# Fitting a nanobody to a KTSC domain

An arginine projects from a strand of the KTSC domain-containing protein from Pontibacter, in a site rich in aromatic side chains. This protein is the target, and the binder is a nanobody. All structures and binding outcomes described here come from computation, not measurement.

Target sequence: MNLNQFNRQPLEQRTDLILRHGTYLAVRYRSQYVIRLYHFNSFFAEVWFEPRRDRFVLARSLCNHTGLHPYLDQVNISDILQQ

Starting nanobody: EVQLLESGGGLVQPGGSLRLSCAASGFIFSYFPMSWVRQAPGKGPEWVSGIDPKGTITYYADSVQGRFTISRDNSKNTLYLQMNSLRAEDTAVYYCARTLDPPPGGLHFDGYFLSRGQGTLVTVSS

Predicted structure:
Amino acid sequence: MNLNQFNRQPLEQRTDLILRHGTYLAVRYRSQYVIRLYHFNSFFAEVWFEPRRDRFVLARSLCNHTGLHPYLDQVNISDILQQ
Amino acid sequence: EVQLLESGGGLVQPGGSLRLSCAASGFIFSYFPMSWVRQAPGKGPEWVSGIDPKGTITYYADSVQGRFTISRDNSKNTLYLQMNSLRAEDTAVYYCARTLDPPPGGLHFDGYFLSRGQGTLVTVSS
């Protein structure tokens, strides 16, 4: 599944795809959200979870590497980008 | 309704082994990292071990490293803790916990544990 096919899926499907098949890389926190970074197929993706409501609220692909900046202390980008 | 049910505790002699199980229901088990936490009588909770959602990366407190093994079976919605070479200081109530991060490095959120069970007692005594 490429990026365009992924982006056409509804939230529930995007969330399930990332959580079942993605490789967990890192976590960050913002207000009431816990945000987990994954590598899925050939792209990076975030899943946003709201602990207070026990629900996933967002599943998005990161179109470029600037979205990885909040995670750089947890993730070796060189190792992830290698085959 | 989220439910976590621990089992497998009991009385065991020093140097012995036990395997704890935790049956999970009410949530998609494979979506979450899981942990074991223990609480000895009169003491605060101590994180013991954690595992990522797929079960491929495991983490241990220094006090149990090399003696305990965490695992999960996502097809059975079950978390496990194999405890070997048990010592008196391992005596505690052991809790299964649904977490947001496998290690307790998530000090930035108010709930280290989204959910935990009622616990199972492990007593290590001669």

Numbering runs sequentially along each chain, without an antibody scheme. In the starting model, Y31 in the binder's CDR1 loop hydrogen-bonds to target D16, lies against target L19, R20 and F56, and uses its backbone to bond with that arginine, R36. In CDR2, binder K54 bonds to the backbone of target H21 and G22. In CDR3, binder L100 and L114 share target F49 and P51.

Each mutant is built on and compared with the template, the best design so far. All replacements are in the binder.

## The CDR loops and the hydrophobic patch

What happens when S30Y, K54W, L100D and F109V are made together?

Prediction: The mutant comes out behind and cannot be placed reliably on the target. Tryptophan lacks the amino group K54 offers the target backbone, and aspartate puts charge where L100 meets target V34, F49 and P51. Either could hurt, but neither is tested alone.

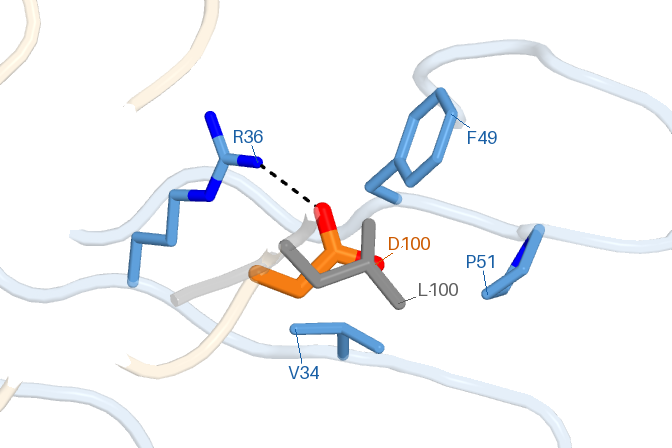
L100D with target V34, R36, F49 and P51, showing the old side chain in gray, the new one in orange and target residues in blue. Each close-up shows one of several predicted models, with close polar atoms joined by dashes; only those that persist from model to model count as bonds in the text.

How does the combination P33A, T99H, P102A and G105R fare?

Prediction: The modelled interaction gets stronger, and this mutant becomes the template. Of the new residues, only A102 reaches the target, grazing its Y24. The pose shifts, however: binder L100 leaves target P51, meets target R36 and F56, and gains a backbone hydrogen bond to R36. Removing two rigid prolines may let the loops settle differently, though no single replacement can be credited.

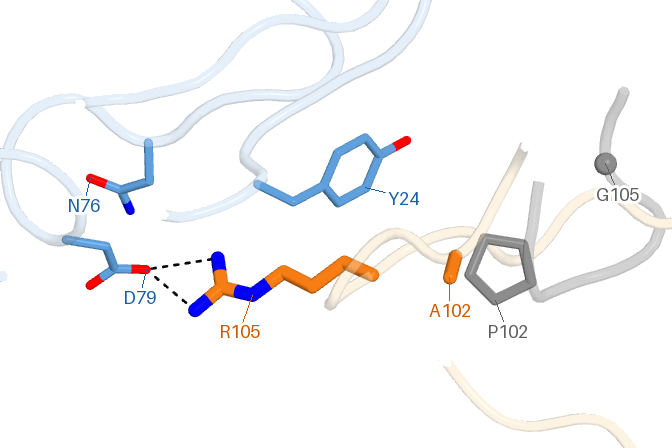
P102A and G105R with target Y24, N76 and D79.

What does I28T do in CDR1?

Prediction: Computed affinity is about the same, so the template stays. Isoleucine and threonine both merely brush target R20, which suggests that this side chain contributes little.

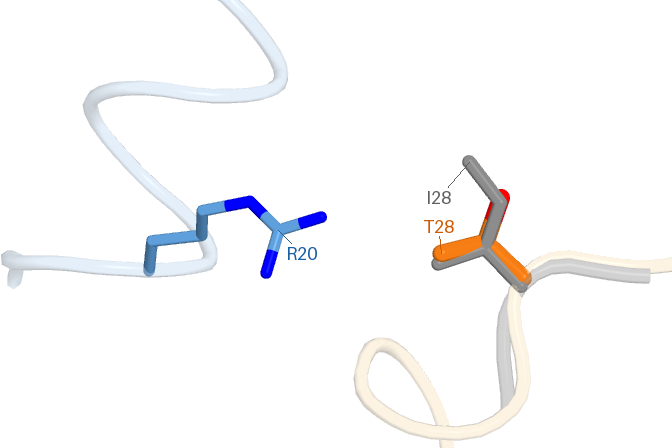
I28T with target R20.

What follows from L100A in CDR3?

Prediction: The mutant comes out far ahead and becomes the template. Alanine gives up leucine's packing against target R36 and F56, but keeps target V34, F49 and the backbone bond to R36. Meanwhile, binder A102 settles against target Y24, and binder K54 gains a bond to the backbone of target R20. The smaller side chain probably lets the surrounding loops fit more closely.

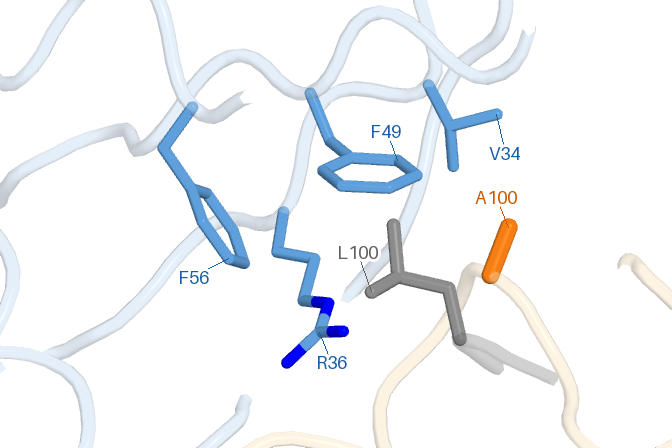
L100A with target V34, R36, F49 and F56.

## CDR1 against the target helix

How does Y31N compare with the template?

Prediction: Modelled affinity is much lower, and no dependable binding arrangement emerges. Tyrosine hydrogen-bonds to target D16 while resting against target D16, L19 and F56. Asparagine can form hydrogen bonds too, but probably lacks the reach and broad surface to do both jobs.

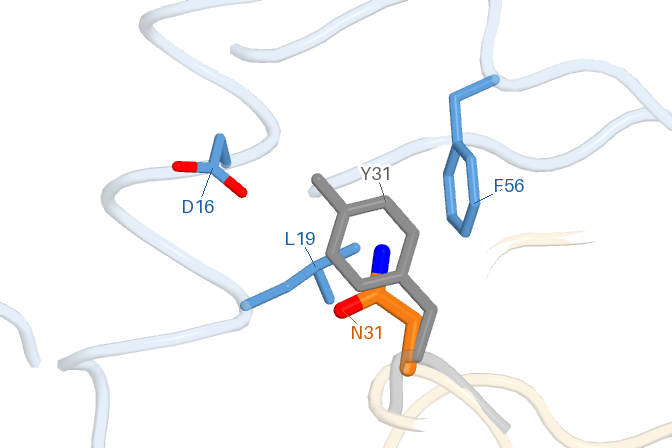
Y31N laid onto the template's pose, with target D16, L19 and F56.

What about Y31V paired with P103S?

Prediction: The modelled interaction gets weaker. Valine preserves hydrophobic contact with target L19 and F56 but cannot bond to target D16. Serine only skims target Y24, where proline sits snugly. Binder K54 also loses its bond to target G22, and binder A100 loses target F49. Either replacement could contribute.

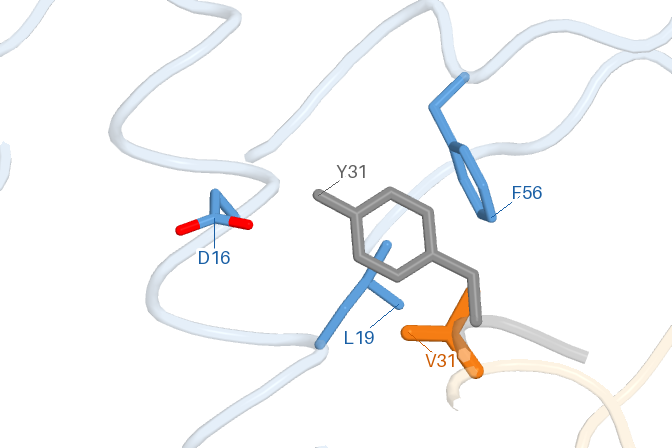
Y31V with target D16, L19 and F56.

## CDR3 along the target strands

What is the effect of D101L?

Prediction: This mutant falls far behind. Aspartate lies against target V27, whereas leucine contacts target Y29 and V34. These hydrophobic contacts look reasonable and do not explain the loss. The position may prefer a polar or acidic group despite its greasy neighbours.

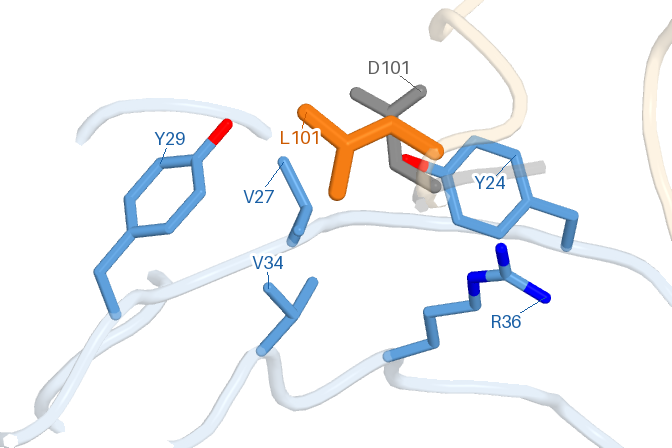
D101L with target Y24, V27, Y29, V34 and R36.

Where do D101E and P103D leave the design?

Prediction: Computed affinity is higher, and both replacements enter the template. Glutamate keeps the negative charge and reaches one carbon farther, exchanging target V27 for packing and a hydrogen bond with target Y29. D103 has less contact with target Y24 than proline does. The new bond is a plausible source of the gain, although the pair is tested together.

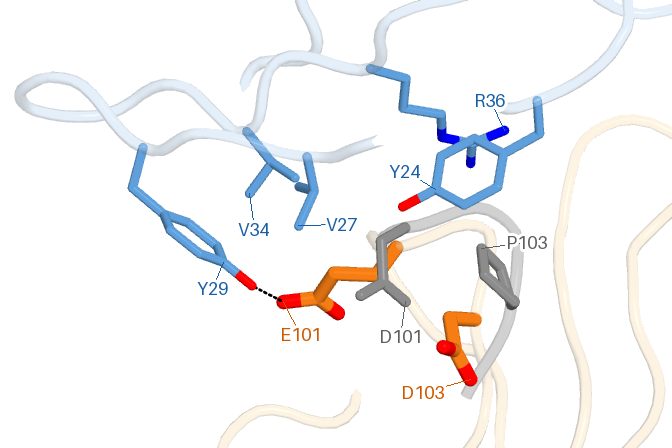
D101E and P103D with target Y24, V27, Y29, V34 and R36.

How does the interface respond to A102G?

Prediction: The modelled interaction weakens. Alanine's methyl group rests against target Y24 and R36, which glycine hardly reaches. Binder E101 gains contact with target V27, and binder D103 with target Y24, but these apparently cannot offset the missing methyl or glycine's added flexibility.

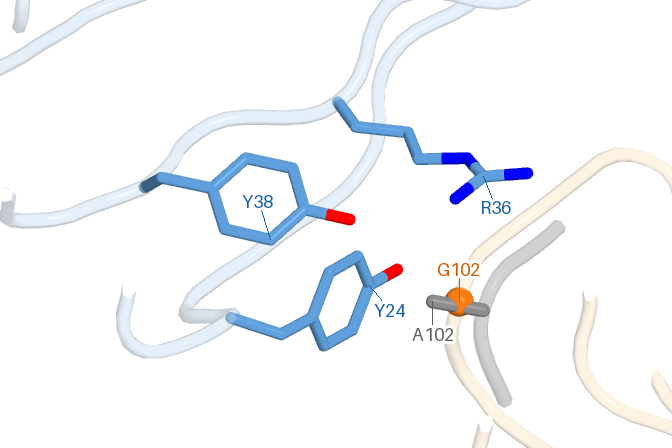
A102G with target Y24, R36 and Y38.

## Where helix and strands meet

What results from combining Y31L and A100V?

Prediction: Expected affinity is far lower. Leucine retains target L19 and the backbone bond to target R36, but loses target D16, R20 and F56. Valine keeps alanine's contacts and adds target P51. Hydrogen bonds from binder S30 to target R20 and binder K54 to target G22 disappear, as does binder L114's contact with target F49. Losing the tyrosine is a likely cause, and extra bulk at position 100 may add to it.

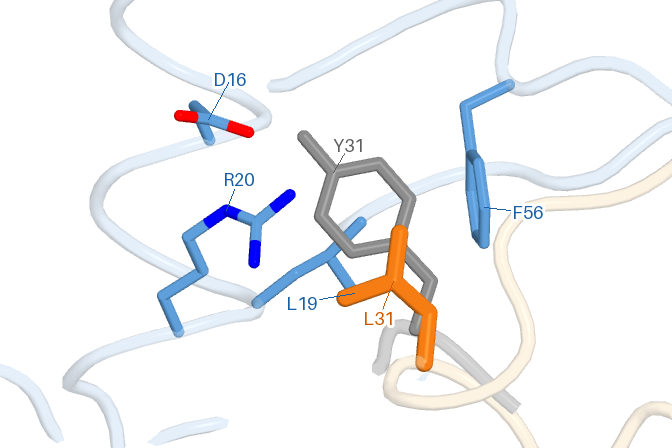
Y31L with target D16, L19, R20 and F56.

What does Y31N do in the template that carries E101 and D103?

Prediction: It again comes out far behind, with an uncertain placement. Tyrosine here spans target D16, L19, R20 and F56, and the altered CDR3 evidently does not compensate for its removal.

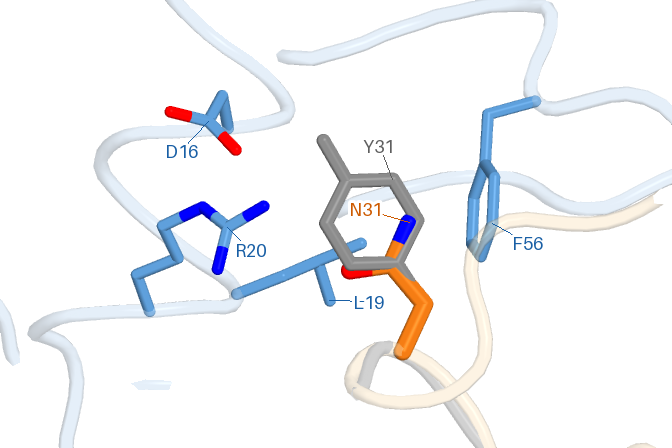
Y31N laid onto the template's pose, with target D16, L19, R20 and F56.

How do E101D and Y112K perform together?

Prediction: The modelled interaction is weaker. The shorter aspartate returns to target V27 and loses the bond to target Y29, while binder A100 loses target F49. Neither tyrosine nor lysine at 112 engages the target consistently. This points toward position 101, though an effect of Y112K on loop shape remains possible.

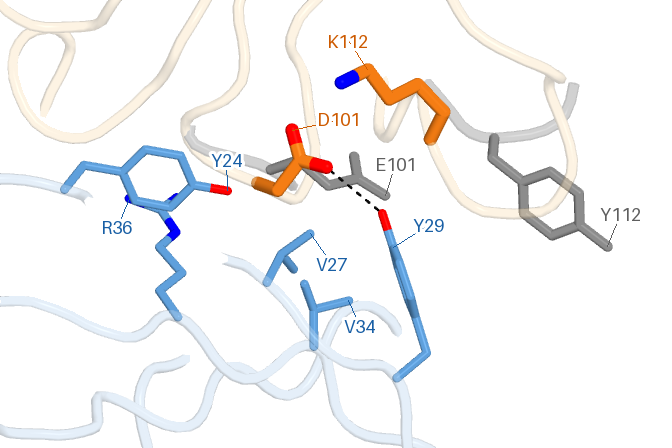
E101D and Y112K with target Y24, V27, Y29, V34 and R36.

What is expected of Y31Q with L114V?

Prediction: Computed affinity drops steeply, and the model finds no trustworthy pose. Glutamine offers polarity without tyrosine's ring, and valine is shorter than the leucine that covers target F49 and P51. Both could loosen the fit, in unknown proportions.

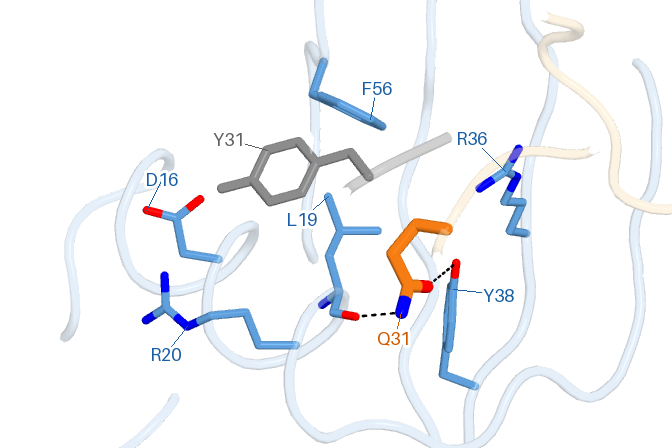
Y31Q with target D16, L19, R20, R36, Y38 and F56.

## CDR2 and the target backbone

What changes with K54R?

Prediction: The mutant comes out about level, and the template keeps lysine. Arginine preserves the bonds to the backbone of target R20 and G22, adds one to that of target L19, and leans against target R20 and H21. Both basic side chains suit backbone carbonyl oxygens, and the extra contacts bring no clear predicted benefit.

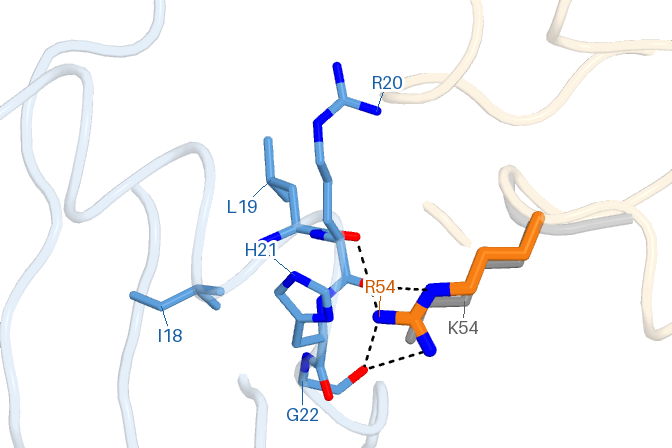
K54R with target I18, L19, R20, H21 and G22.

How does a mutant with P53E, K54H, A102I and D103Y compare?

Prediction: It lands far behind, without a reliable docking geometry. Histidine is shorter than lysine and mostly neutral, so it may miss the target backbone. Isoleucine may crowd target Y24 and R36, where alanine fits. Binder P53 and D103 make only glancing contacts in the template, but their replacements cannot be ruled out as causes.

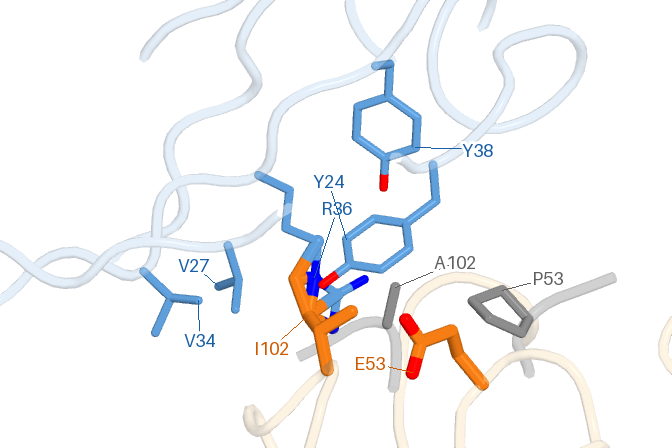
A102I and P53E with target Y24, V27, V34, R36 and Y38.

## CDR3 and the rim of the interface

What do L107A, H108M, Y112K and F113D do together?

Prediction: The modelled interaction gets much weaker, and the pose becomes uncertain. None of the original residues holds a lasting contact with the target, so direct contacts do not explain this. The hydrophobic ones may support CDR3's shape from within the nanobody.

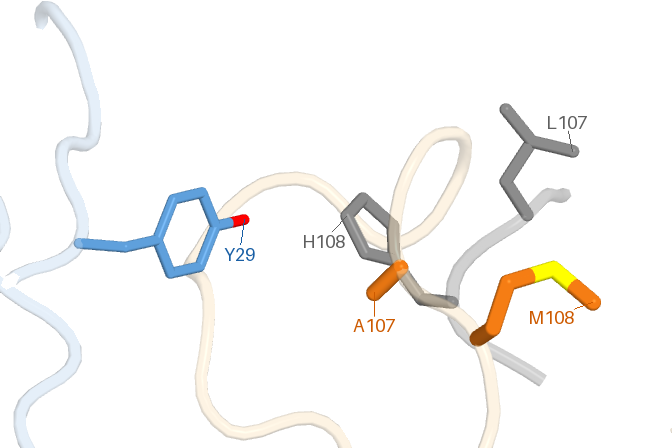
L107A and H108M laid onto the template's pose, with target Y29.

What is the outcome of A100F with H108Y?

Prediction: Expected affinity is lower. Phenylalanine has the same partners as alanine, target V34, F49 and R36, and position 108 stays out of steady contact. The contacts offer no explanation, though a cost for bulk at 100 would agree with alanine's advantage over leucine.

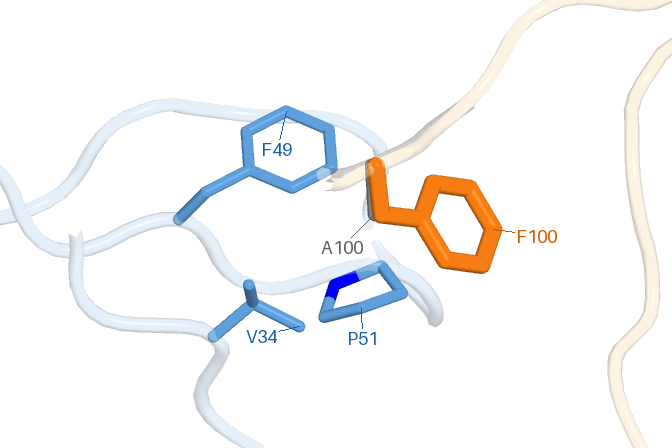
A100F with target V34, F49 and P51.

How does the set S30R, E101D, D110S and G111L fare?

Prediction: It comes out behind the template. Position 30 trades a hydrogen bond with target R20 for a salt bridge with target D16, and binder Y31 loses its contact with target R20. Aspartate at 101 does bond to target Y29 here, but rests against target V27 instead of the tyrosine. Positions 110 and 111 stay disengaged. The lost packing may outweigh the salt bridge, but the replacements cannot be separated.

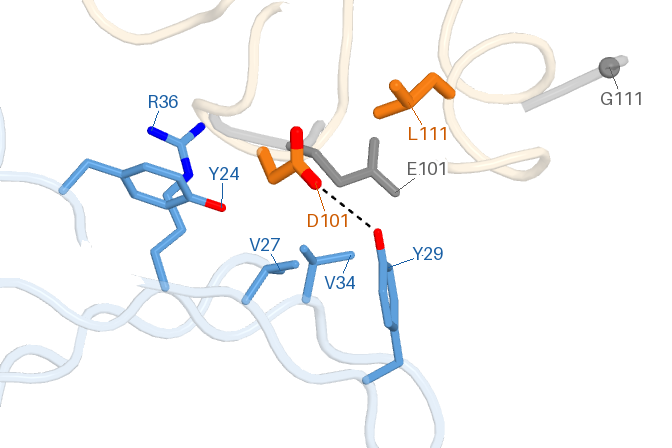
E101D and G111L with target Y24, V27, Y29, V34 and R36.

## The whole interface

The best design is the template formed by adding D101E and P103D to P33A, T99H, L100A, P102A and G105R. Its predicted affinity is far higher than the starting nanobody's, and its interface is modelled with confidence.

Final nanobody: EVQLLESGGGLVQPGGSLRLSCAASGFIFSYFAMSWVRQAPGKGPEWVSGIDPKGTITYYADSVQGRFTISRDNSKNTLYLQMNSLRAEDTAVYYCARHAEADPRGLHFDGYFLSRGQGTLVTVSS

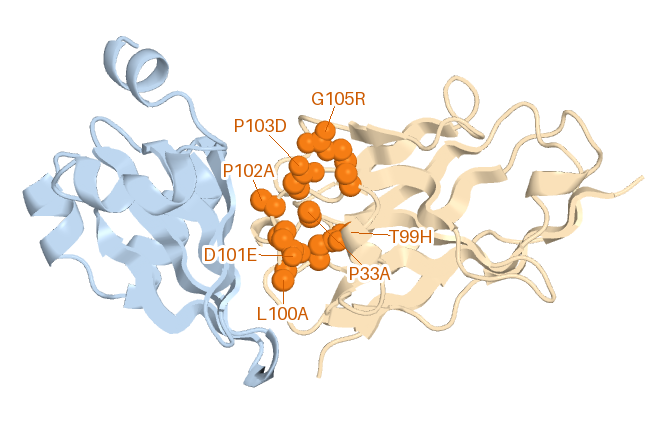
The final complex, with the target in pale blue, the binder in pale orange and side chains that differ from the start as orange spheres.

Against the target helix, the predictions favor tyrosine at binder position 31, combining a hydrogen bond to target D16 with a ring against target L19, R20 and F56. Every mutant that replaces it falls behind. Lysine or arginine suits binder position 54, facing the target backbone.

Along the strands, they favor small alanines at binder positions 100 and 102, the first against target V34 and F49 with its backbone bonded to target R36, the second against target Y24 and R36. Between them, glutamate at 101 reaches target Y29.

Other contacts in the model are not tested individually: binder S30 bonds to target R20, binder F32 covers target F49 and F56, binder L114 covers target F49 and P51, and binder R98 forms a salt bridge with target D54.

The predictions discourage leucine at 100 or 101 and glycine at 102. Less certainly, because the evidence comes from combined replacements, they also discourage charge or other large side chains at 100, bulk at 102, and wholesale changes to the part of CDR3 that lies outside the interface.